# Nanobody mutations against an activator of Hsp90 ATPase homologue 1/2-like domain

The starting design was a 121-residue nanobody that sat mainly on its CDR3 loop against the target, an activator of Hsp90 ATPase homologue 1/2-like C-terminal domain-containing protein from Acidimicrobiales.

Target sequence: MTDLAHGTVVVDRHYPHPPTAVFAAYSDIEQRSAWSAPSDAEELVFDSHDFRIGGADEFRCGLKGNLVFAGTTRYEQIVDGSLIVFTETVSMNGDLRAVSLVTWHVEADGDGSKLTITDQVTSFGGPDEIEGHRAGYTGILDQLDRFLSTSR

Starting nanobody: QVQLVESGGRLVQTGGSLRLSCAASGDISRIEIMGWFRQAPGKEREFVAAIDVGDGSTYYADSVAGRFTISRDNAKNTVALQMNSLKPEDTAIYYCAAVDYPGPYFGHIYWGQGTQVTVSS

Here is the predicted structure of the unmutated complex.
């Protein structure tokens, strides 16, 4: 905890699927578990989950077989089919790495959807870690595209 | 920005031993985990072993635990995989991996080109 940085990461993606399908990919725990890792070499496992305003998720993630990150998501606002706002902490081997306020916003976009993720992050690992958040979100948005394309 | 070069893959007999090596170079200051994955023909790439660059903790897939040992030379930025009691099921291309975990999910995984290990009966 020696390199304090702050930043805002905004990423967006168009999906040729209705907003209800894009939102359900997050809100349905079985669907979310299928795509939440940013690559095929990685895994995210939910130890507990409670998708509701005031609920929380506990998760671990990392390389398949070596899950060194742990995190807690706490849901602050949910508007069905449209908006998810949560706070999130991520630790590596017990050391707090980041605290975030994250917004997932799903909107209709032509015949499909636009998903925008906004992450307002405090990092304890310096400004490079904030760019790592951008890379991580890009990876999971690619995985979500693959998931939705298989008619899930 | 990070380069990984594996060496040591070859043909060995069942029950034999083999040591793989991986050298990391480039912008390696943010690498937090180094490890090995393998991929047999027609199968998905699977985890074999990893080492935490910071504290030296080691992790192994159940299928190799007790037979394989991962080690790291911090001064040379190399990792090695000592493989003992090799079985035909260990036949695969072995890939070195280095992981930059700077974010809430994962940052970036760097892969080597792979080295072939073949275990004959």
């Amino acid at each position: 905890m020696t390199d304090l940085a702050h930043g805002t990461v905004v990423v967006d993606r168009h999906y040729p699927h209705p907003p209800t399908a894009v939102f359900a990919a997050y809100s349905d725990i079985e669907q979310r578990s299928a795509w939440s890792a940013p690559s095929d070499a990685e895994e995210l496992v939910f130890d507990s989950h409670d998708f509701r305003i005031g609920g929380a998720d506990e998760f671990r993630c990392g390389l398949k077989g070596n899950l060194v990150f742990a995190g807690t998501t706490r849901y602050e606002q949910i508007v069905d089919g449209s908006l998810i706002v949560f706070t999130e902490t991520v630790s590596m081997n017990g050391d707090l790495r980041a605290v975030s306020l994250v917004t997932w916003h799903v909107e209709a976009d032509g015949d499909g959807s636009k998903l925008t993720i906004t992450d307002q992050v405090t990092s304890f690992g310096g400004p490079d870690e904030i760019e790592g958040h951008r890379a991580g979100y890009t990876g999971i948005l690619d995985q979500l595209d693959r998931f939705l394309s298989t008619s899930r | 920005q990070v380069q990984l070069v594996e060496s040591g893959g070859r043909l060995v007999q069942t029950g034999g031993s083999l040591r793989l090596s991986c050298a990391a170079s480039g912008d390696i200051s943010r690498i937090e985990i180094m490890g090995w994955f393998r991929q047999a023909p027609g199968k998905e790439r699977e985890f074999v072993a990893a080492i935490d660059v910071g504290d030296g903790s080691t992790y192994y897939a159940d299928s190799v635990a007790g037979r394989f040992t991962i080690s790291r030379d911090n001064a040379k930025n190399t990792v090695a995989l000592q493989m003992n009691s090799l079985k035909p099921e260990d036949t695969a291309i072995y890939y070195c991996a280095a992981v930059d975990y700077p974010g809430p999910y994962f940052g970036h995984i760097y892969w080597g080109q792979g080295t072939q290990v073949t275990v004959s009966s």

Numbering runs sequentially along each chain, without an antibody scheme. CDR3 spanned the target's strands around L63 and F69 and the helical surface from E129 to I140. In CDR1, R30 and E32 formed salt bridges with target D128 and R97. CDR2 touched target N66 and N93, while framework residues lay against target A41 and L63 to N66.

All structures and binding changes here came from a model that scored predicted interfaces, and none was measured. Each mutant was built on and compared with the reference, the best design up to that point. Mutated positions are always the nanobody's.

1. The first mutant changed Y to R at position 59 (CDR2) and P to K at position 102 (CDR3). Y59 had rested on target N66, and P102 on target E129 and G132. Predicted affinity increased, and this became the reference. R59 hydrogen-bonded to N66, while K102 made a backbone-to-backbone bond with target H133. Lysine has the backbone NH that proline lacks, which may have helped, though neither mutation was tested alone.

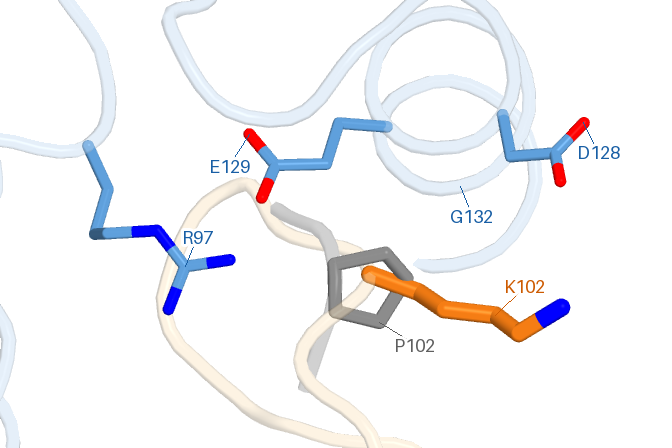
P to K at position 102 near target R97, D128, E129 and G132, with the old side chain gray, the new one orange and target residues blue. Throughout, dashed lines are the polar contacts of just the one model drawn; only those that persist from model to model count as bonds in the text.

2. This mutant combined R to M at position 59, Y to R at 101, G to Q at 107 and I to V at 109. R59 had bonded to target N66, Y101 had touched target F69, R97 and E129, G107 had grazed target E42, and I109 had met target E42 and L63. The set was predicted to diminish binding sharply. No reliable pose emerged, although an arginine near target R97 may have been repelled.

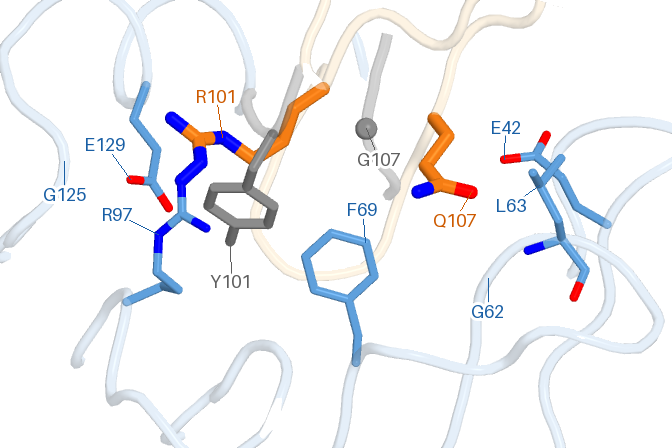
Y to R at position 101 and G to Q at 107, with target E42, L63, F69 and R97.

3. Two CDR3 glycines changed, G to S at position 103 and G to A at 107. G103 had only brushed target G132, H133 and G136, and G107 target E42. The mutant outperformed the reference in silico and replaced it. The pose shifted: S103 hydrogen-bonded to the G132 backbone, A107's backbone bonded to E42, and Y101 bonded to the backbone of target L63. Small side chains probably steadied the loop without crowding it.

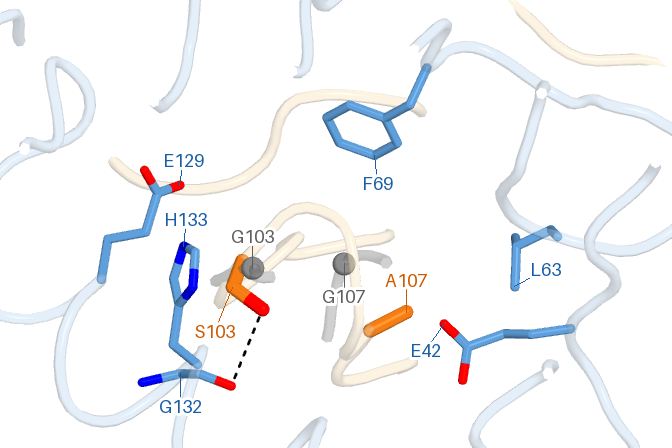
G to S at position 103 and G to A at 107, with target E42, G132 and H133.

4. The mutations were E to L at position 32, A to N at 50, P to K at 104 and Y to L at 105. E32 had engaged target M92 and R97, and A50 had skimmed target N66. P104 had lain on target F69, V90 and R97, while Y105 had bonded to target E88. The mutant was far inferior by the score and could not be placed with confidence. A lysine on that largely nonpolar patch and the missing tyrosine hydroxyl were plausible causes.

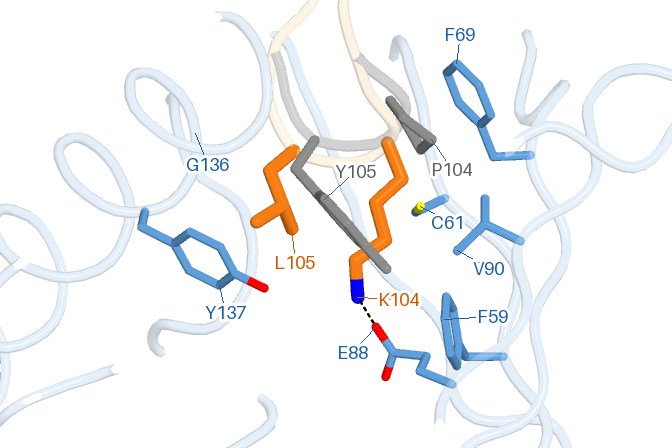
P to K at position 104 and Y to L at 105, with target F69, E88 and V90.

5. Here I to V at position 33 accompanied F to D at 106. I33 had touched target M92, and F106 target A135. Predicted affinity decreased greatly. V33 only grazed target N66, and D106 met target G132 and A135. Nanobody P104 and Y105 lost target R97 and V90, respectively, and A107 lost its bond to target E42, suggesting that the loop sat less well.

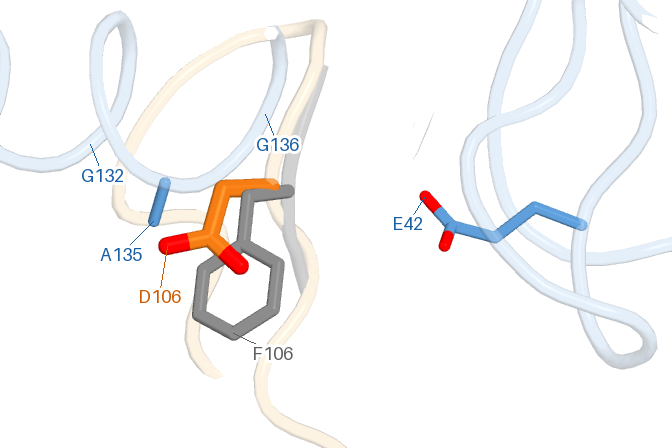
F to D at position 106, with target E42, G132, A135 and G136.

6. Two tyrosines changed, Y to G at position 101 and Y to K at 105. Y101 had covered target G62, V68 and F69 and bonded to target L63 and R97. Y105 had bonded to target E88 and touched target V90 and H133. The pair was computed to be highly unfavorable. In a shifted pose, G101 kept only its backbone bond to R97, while K105 formed a salt bridge with E88. That charge pair apparently could not replace the aromatic packing.

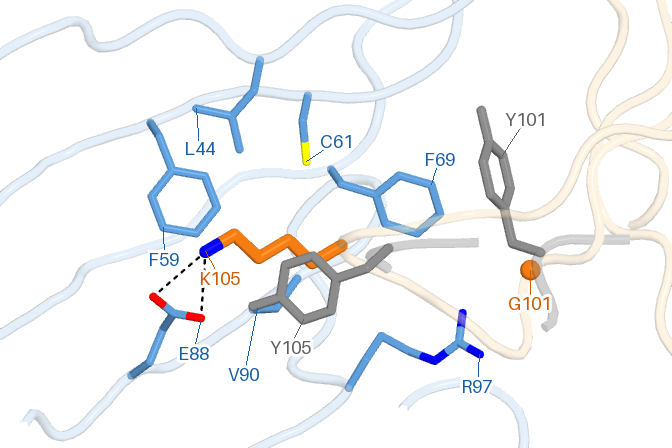
Y to G at position 101 and Y to K at 105, with target F69, E88, V90 and R97.

7. This mutant carried E to N at position 32 and F to M at 106. E32 had touched target M92 and paired with target R97, and F106 had rested on target A135. It underperformed in silico by a wide margin. M106 still reached A135, but N32 made no lasting contact, and nanobody Y101 and P104 lost their contacts with R97. Weaker engagement around that arginine may have been responsible.

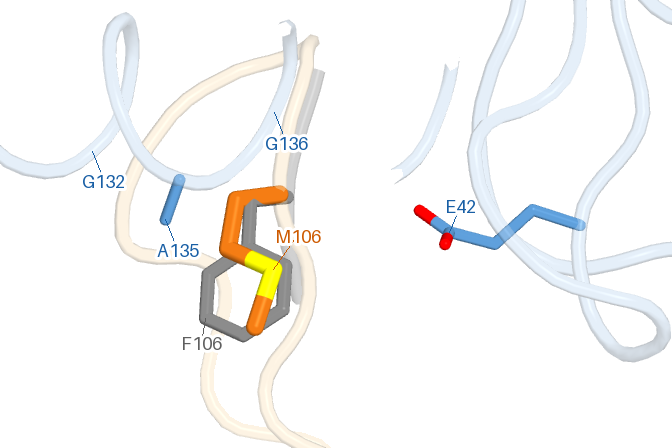
F to M at position 106, with target G132, A135 and G136.

8. The changes were E to F at position 32, I to G at 33, Y to D at 101 and Y to T at 105. Both CDR1 residues had touched target M92, with E32 also pairing with target R97. Y101 had covered target V68 and F69, and Y105 had bonded to target E88. Predicted affinity decreased steeply, and no dependable pose was found. Stripping three large side chains from the interface probably removed too much packing.

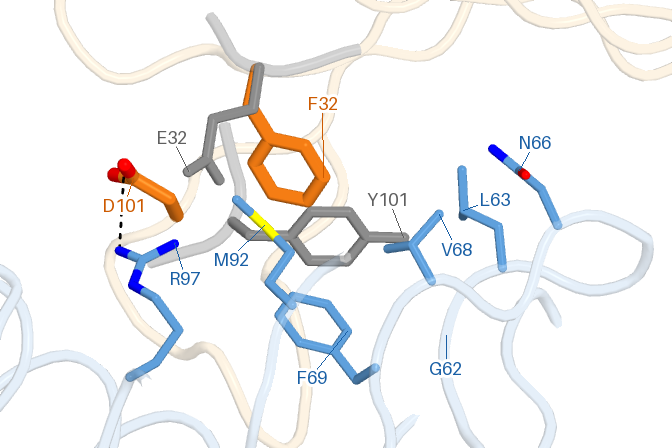
Y to D at position 101 and E to F at 32, with target V68, F69, M92 and R97.

9. K to R at position 102 was paired with A to K at 107. K102 had barely reached target D128, E129 and G132, and A107's backbone had bonded to target E42. These mutations were predicted to diminish binding substantially. R102 remained peripheral, and K107 gained a salt bridge with E42. However, nanobody R59, P104 and Y105 each lost a contact, so the long lysine may have disturbed the fit.

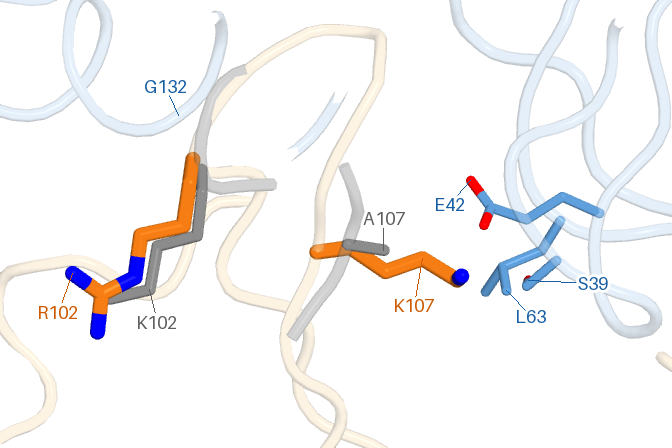
A to K at position 107 and K to R at 102, with target E42, L63 and G132.

10. This mutant had R to K at position 30, D to M at 52, P to A at 104 and F to D at 106. R30 had grazed target D128, D52 had bonded to target N93, P104 had lain on target F69, V90 and R97, and F106 had touched target A135. It was superior by the score and became the reference. K30 formed a salt bridge with D128, and M52 lay against N93, which now bonded to nanobody D55. A104 kept F69 and V90. D106 made the same contacts as in mutant 5, so the accompanying mutations likely accounted for the different outcome.

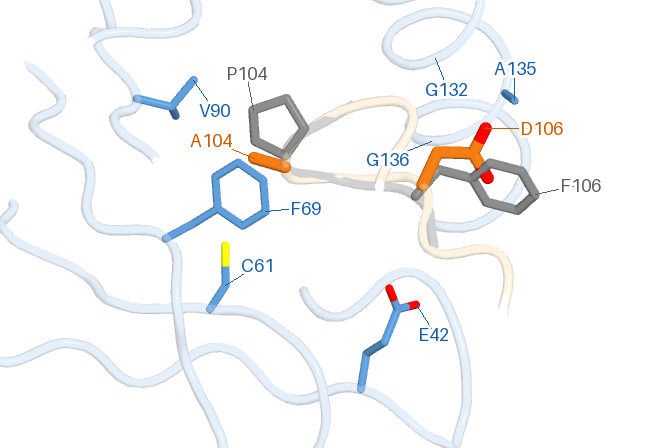
P to A at position 104 and F to D at 106, with target F69, V90, G132 and A135.

11. The mutations were Y to F at position 101 and Y to T at 105. Y101 had covered target G62, V68, F69 and M92 and bonded to the backbone of target L63. Y105 had bonded to target E88 and touched target H133 and G136. The result was computed to be strongly unfavorable. F101 retained most of the packing, and T105 met target P38, G136 and I140, but the bonds to L63 and E88 disappeared. One or both tyrosine hydroxyls therefore seemed important.

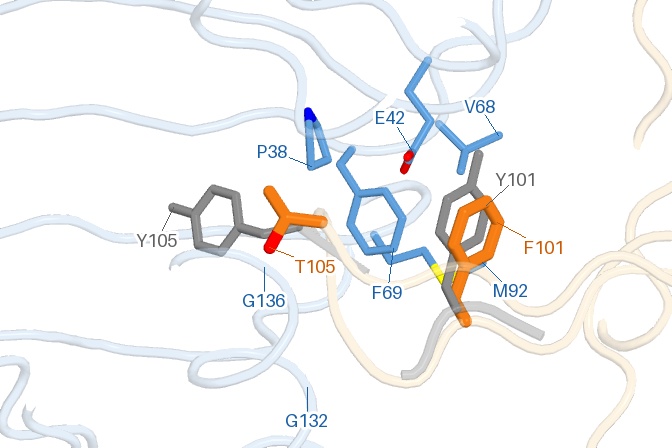
Y to F at position 101 and Y to T at 105, with target P38, V68, F69, M92 and G136.

12. S to G at position 103 and A to G at 107 restored the original glycines. S103 had touched target E129 and bonded to the backbone of target G132, while A107 had only skimmed target E42. The mutant was much inferior by the score. Both glycines made marginal contact, and nanobody D55 lost its bond to target N93. Together with mutant 3, this suggested that the serine's bond, a stiffer loop, or both mattered.

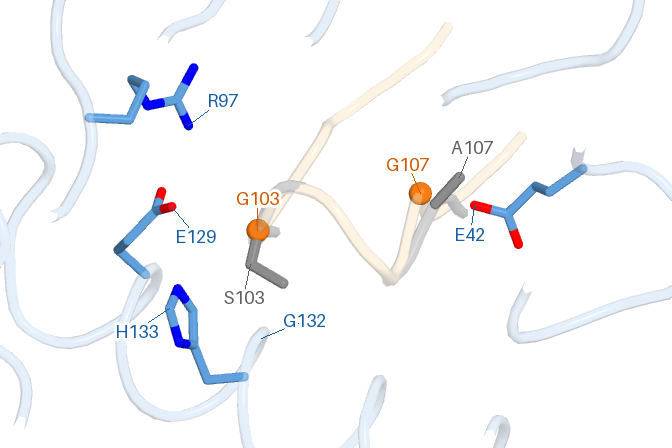
S to G at position 103 and A to G at 107, with target E42, E129 and G132.

13. Two CDR1 side chains were shortened, E to D at position 32 and I to V at 33. Both had touched target M92, with E32 also bridging to target R97 and I33 reaching target V68. The pair was predicted to boost binding and was carried forward as the reference. D32 kept M92 but lacked the salt bridge, and V33 made little contact. Nanobody F37 gained target L63, and K102's backbone bonded to R97. The shorter residues perhaps let their neighbors settle, although V33 had also appeared in mutant 5, so context seemed to matter.

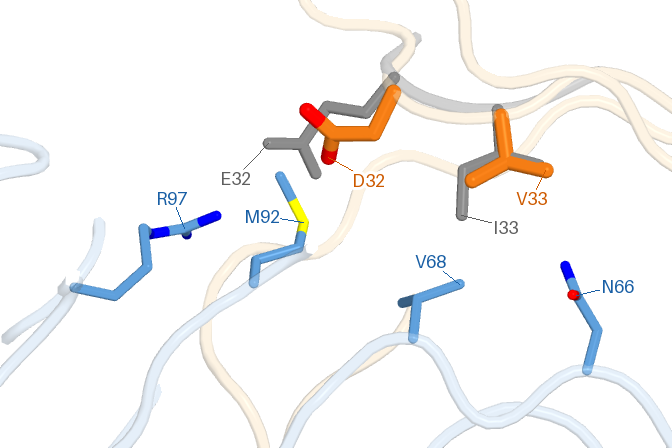
I to V at position 33 and E to D at 32, with target V68, M92 and R97.

14. This mutant combined D to E at position 32, Y to D at 101, D to E at 106 and I to T at 109. D32 had touched target M92, Y101 target V68, F69 and M92, D106 target G132 and A135, and I109 target L63. It underperformed badly in silico and yielded no trustworthy pose. As in mutant 8, an aspartate in place of Y101 probably suited that nonpolar surface poorly.

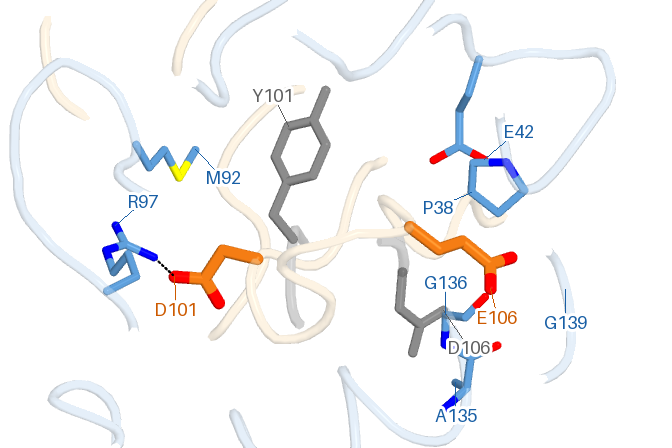
D to E at position 106 and Y to D at 101, with target M92, R97, A135 and G136.

15. R to Y at position 59 and K to P at 102 reversed the first mutant. R59 had bonded to the backbone of target G65, and K102's backbone to target R97. Predicted affinity was essentially unchanged, and the reference stayed. Y59 touched target V68 and bonded to target N93, while P102 kept the R97 bond. The earlier advantage of R59 and K102 had apparently depended on the earlier pose.

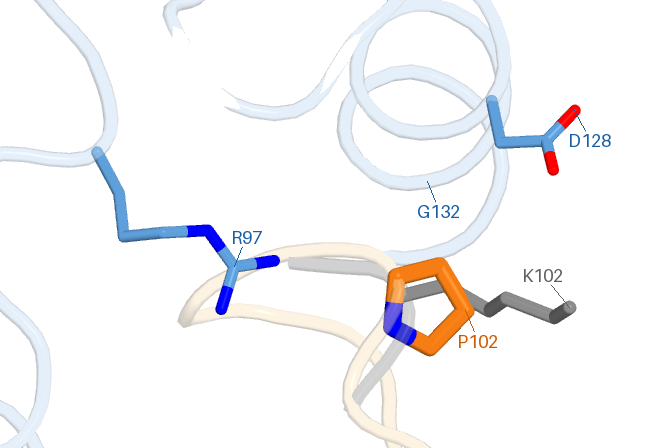
K to P at position 102, with target R97, D128 and G132.

16. The changes were Y to D at position 105 and D to G at 106. Y105 had bonded to target E88 and lain on target G136 and I140, and D106 had touched target G132 and A135. The pair was computed to be very unfavorable. D105 sat near the acidic target E88 and D119, and G106 scarcely made contact. Charge repulsion and lost packing were the likely reasons.

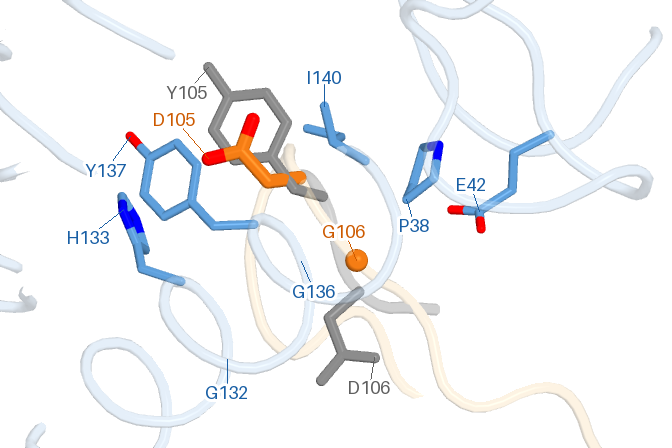
Y to D at position 105 and D to G at 106, with target G132, G136 and I140.

The best design overall was mutant 13, which included the mutations from mutants 1, 3 and 10. It was far superior to the start by the score, with a confidently predicted interface.

Final nanobody: QVQLVESGGRLVQTGGSLRLSCAASGDISKIDVMGWFRQAPGKEREFVAAIMVGDGSTRYADSVAGRFTISRDNAKNTVALQMNSLKPEDTAIYYCAAVDYKSAYDAHIYWGQGTQVTVSS

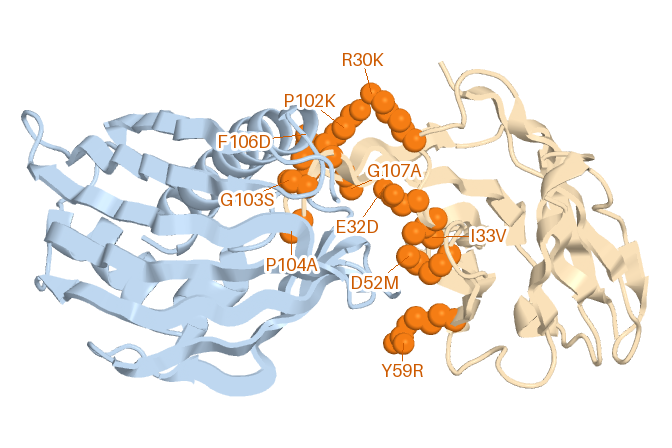
The final complex, with the target pale blue, the nanobody pale orange and side chains that differ from the start as orange spheres.

For this target, the predictions favored a CDR3 anchored by two tyrosines. Y101 covered target V68, F69 and M92 while bonding to the L63 backbone, and Y105 bonded to target E88 beside the helix. Every mutant replacing either scored much worse, although neither was changed alone. Around them, the predictions favored small residues: serine at 103 to bond to target G132, alanine at 104 over target F69 and V90, and alanine at 107 beside target E42.

At the edges, the preferred design had K30 paired with target D128, a short acid at 32 against target M92, M52 and D55 at target N93, and hydrophobic F37, V99 and I109 on target L63. Positions 59 and 102 tolerated alternatives, while V33 and D106 appeared to depend on context. The predictions argued against glycines at 103 and 107 together, an acid facing target E88, and giving up aromatic packing or a compact loop for an extra salt bridge.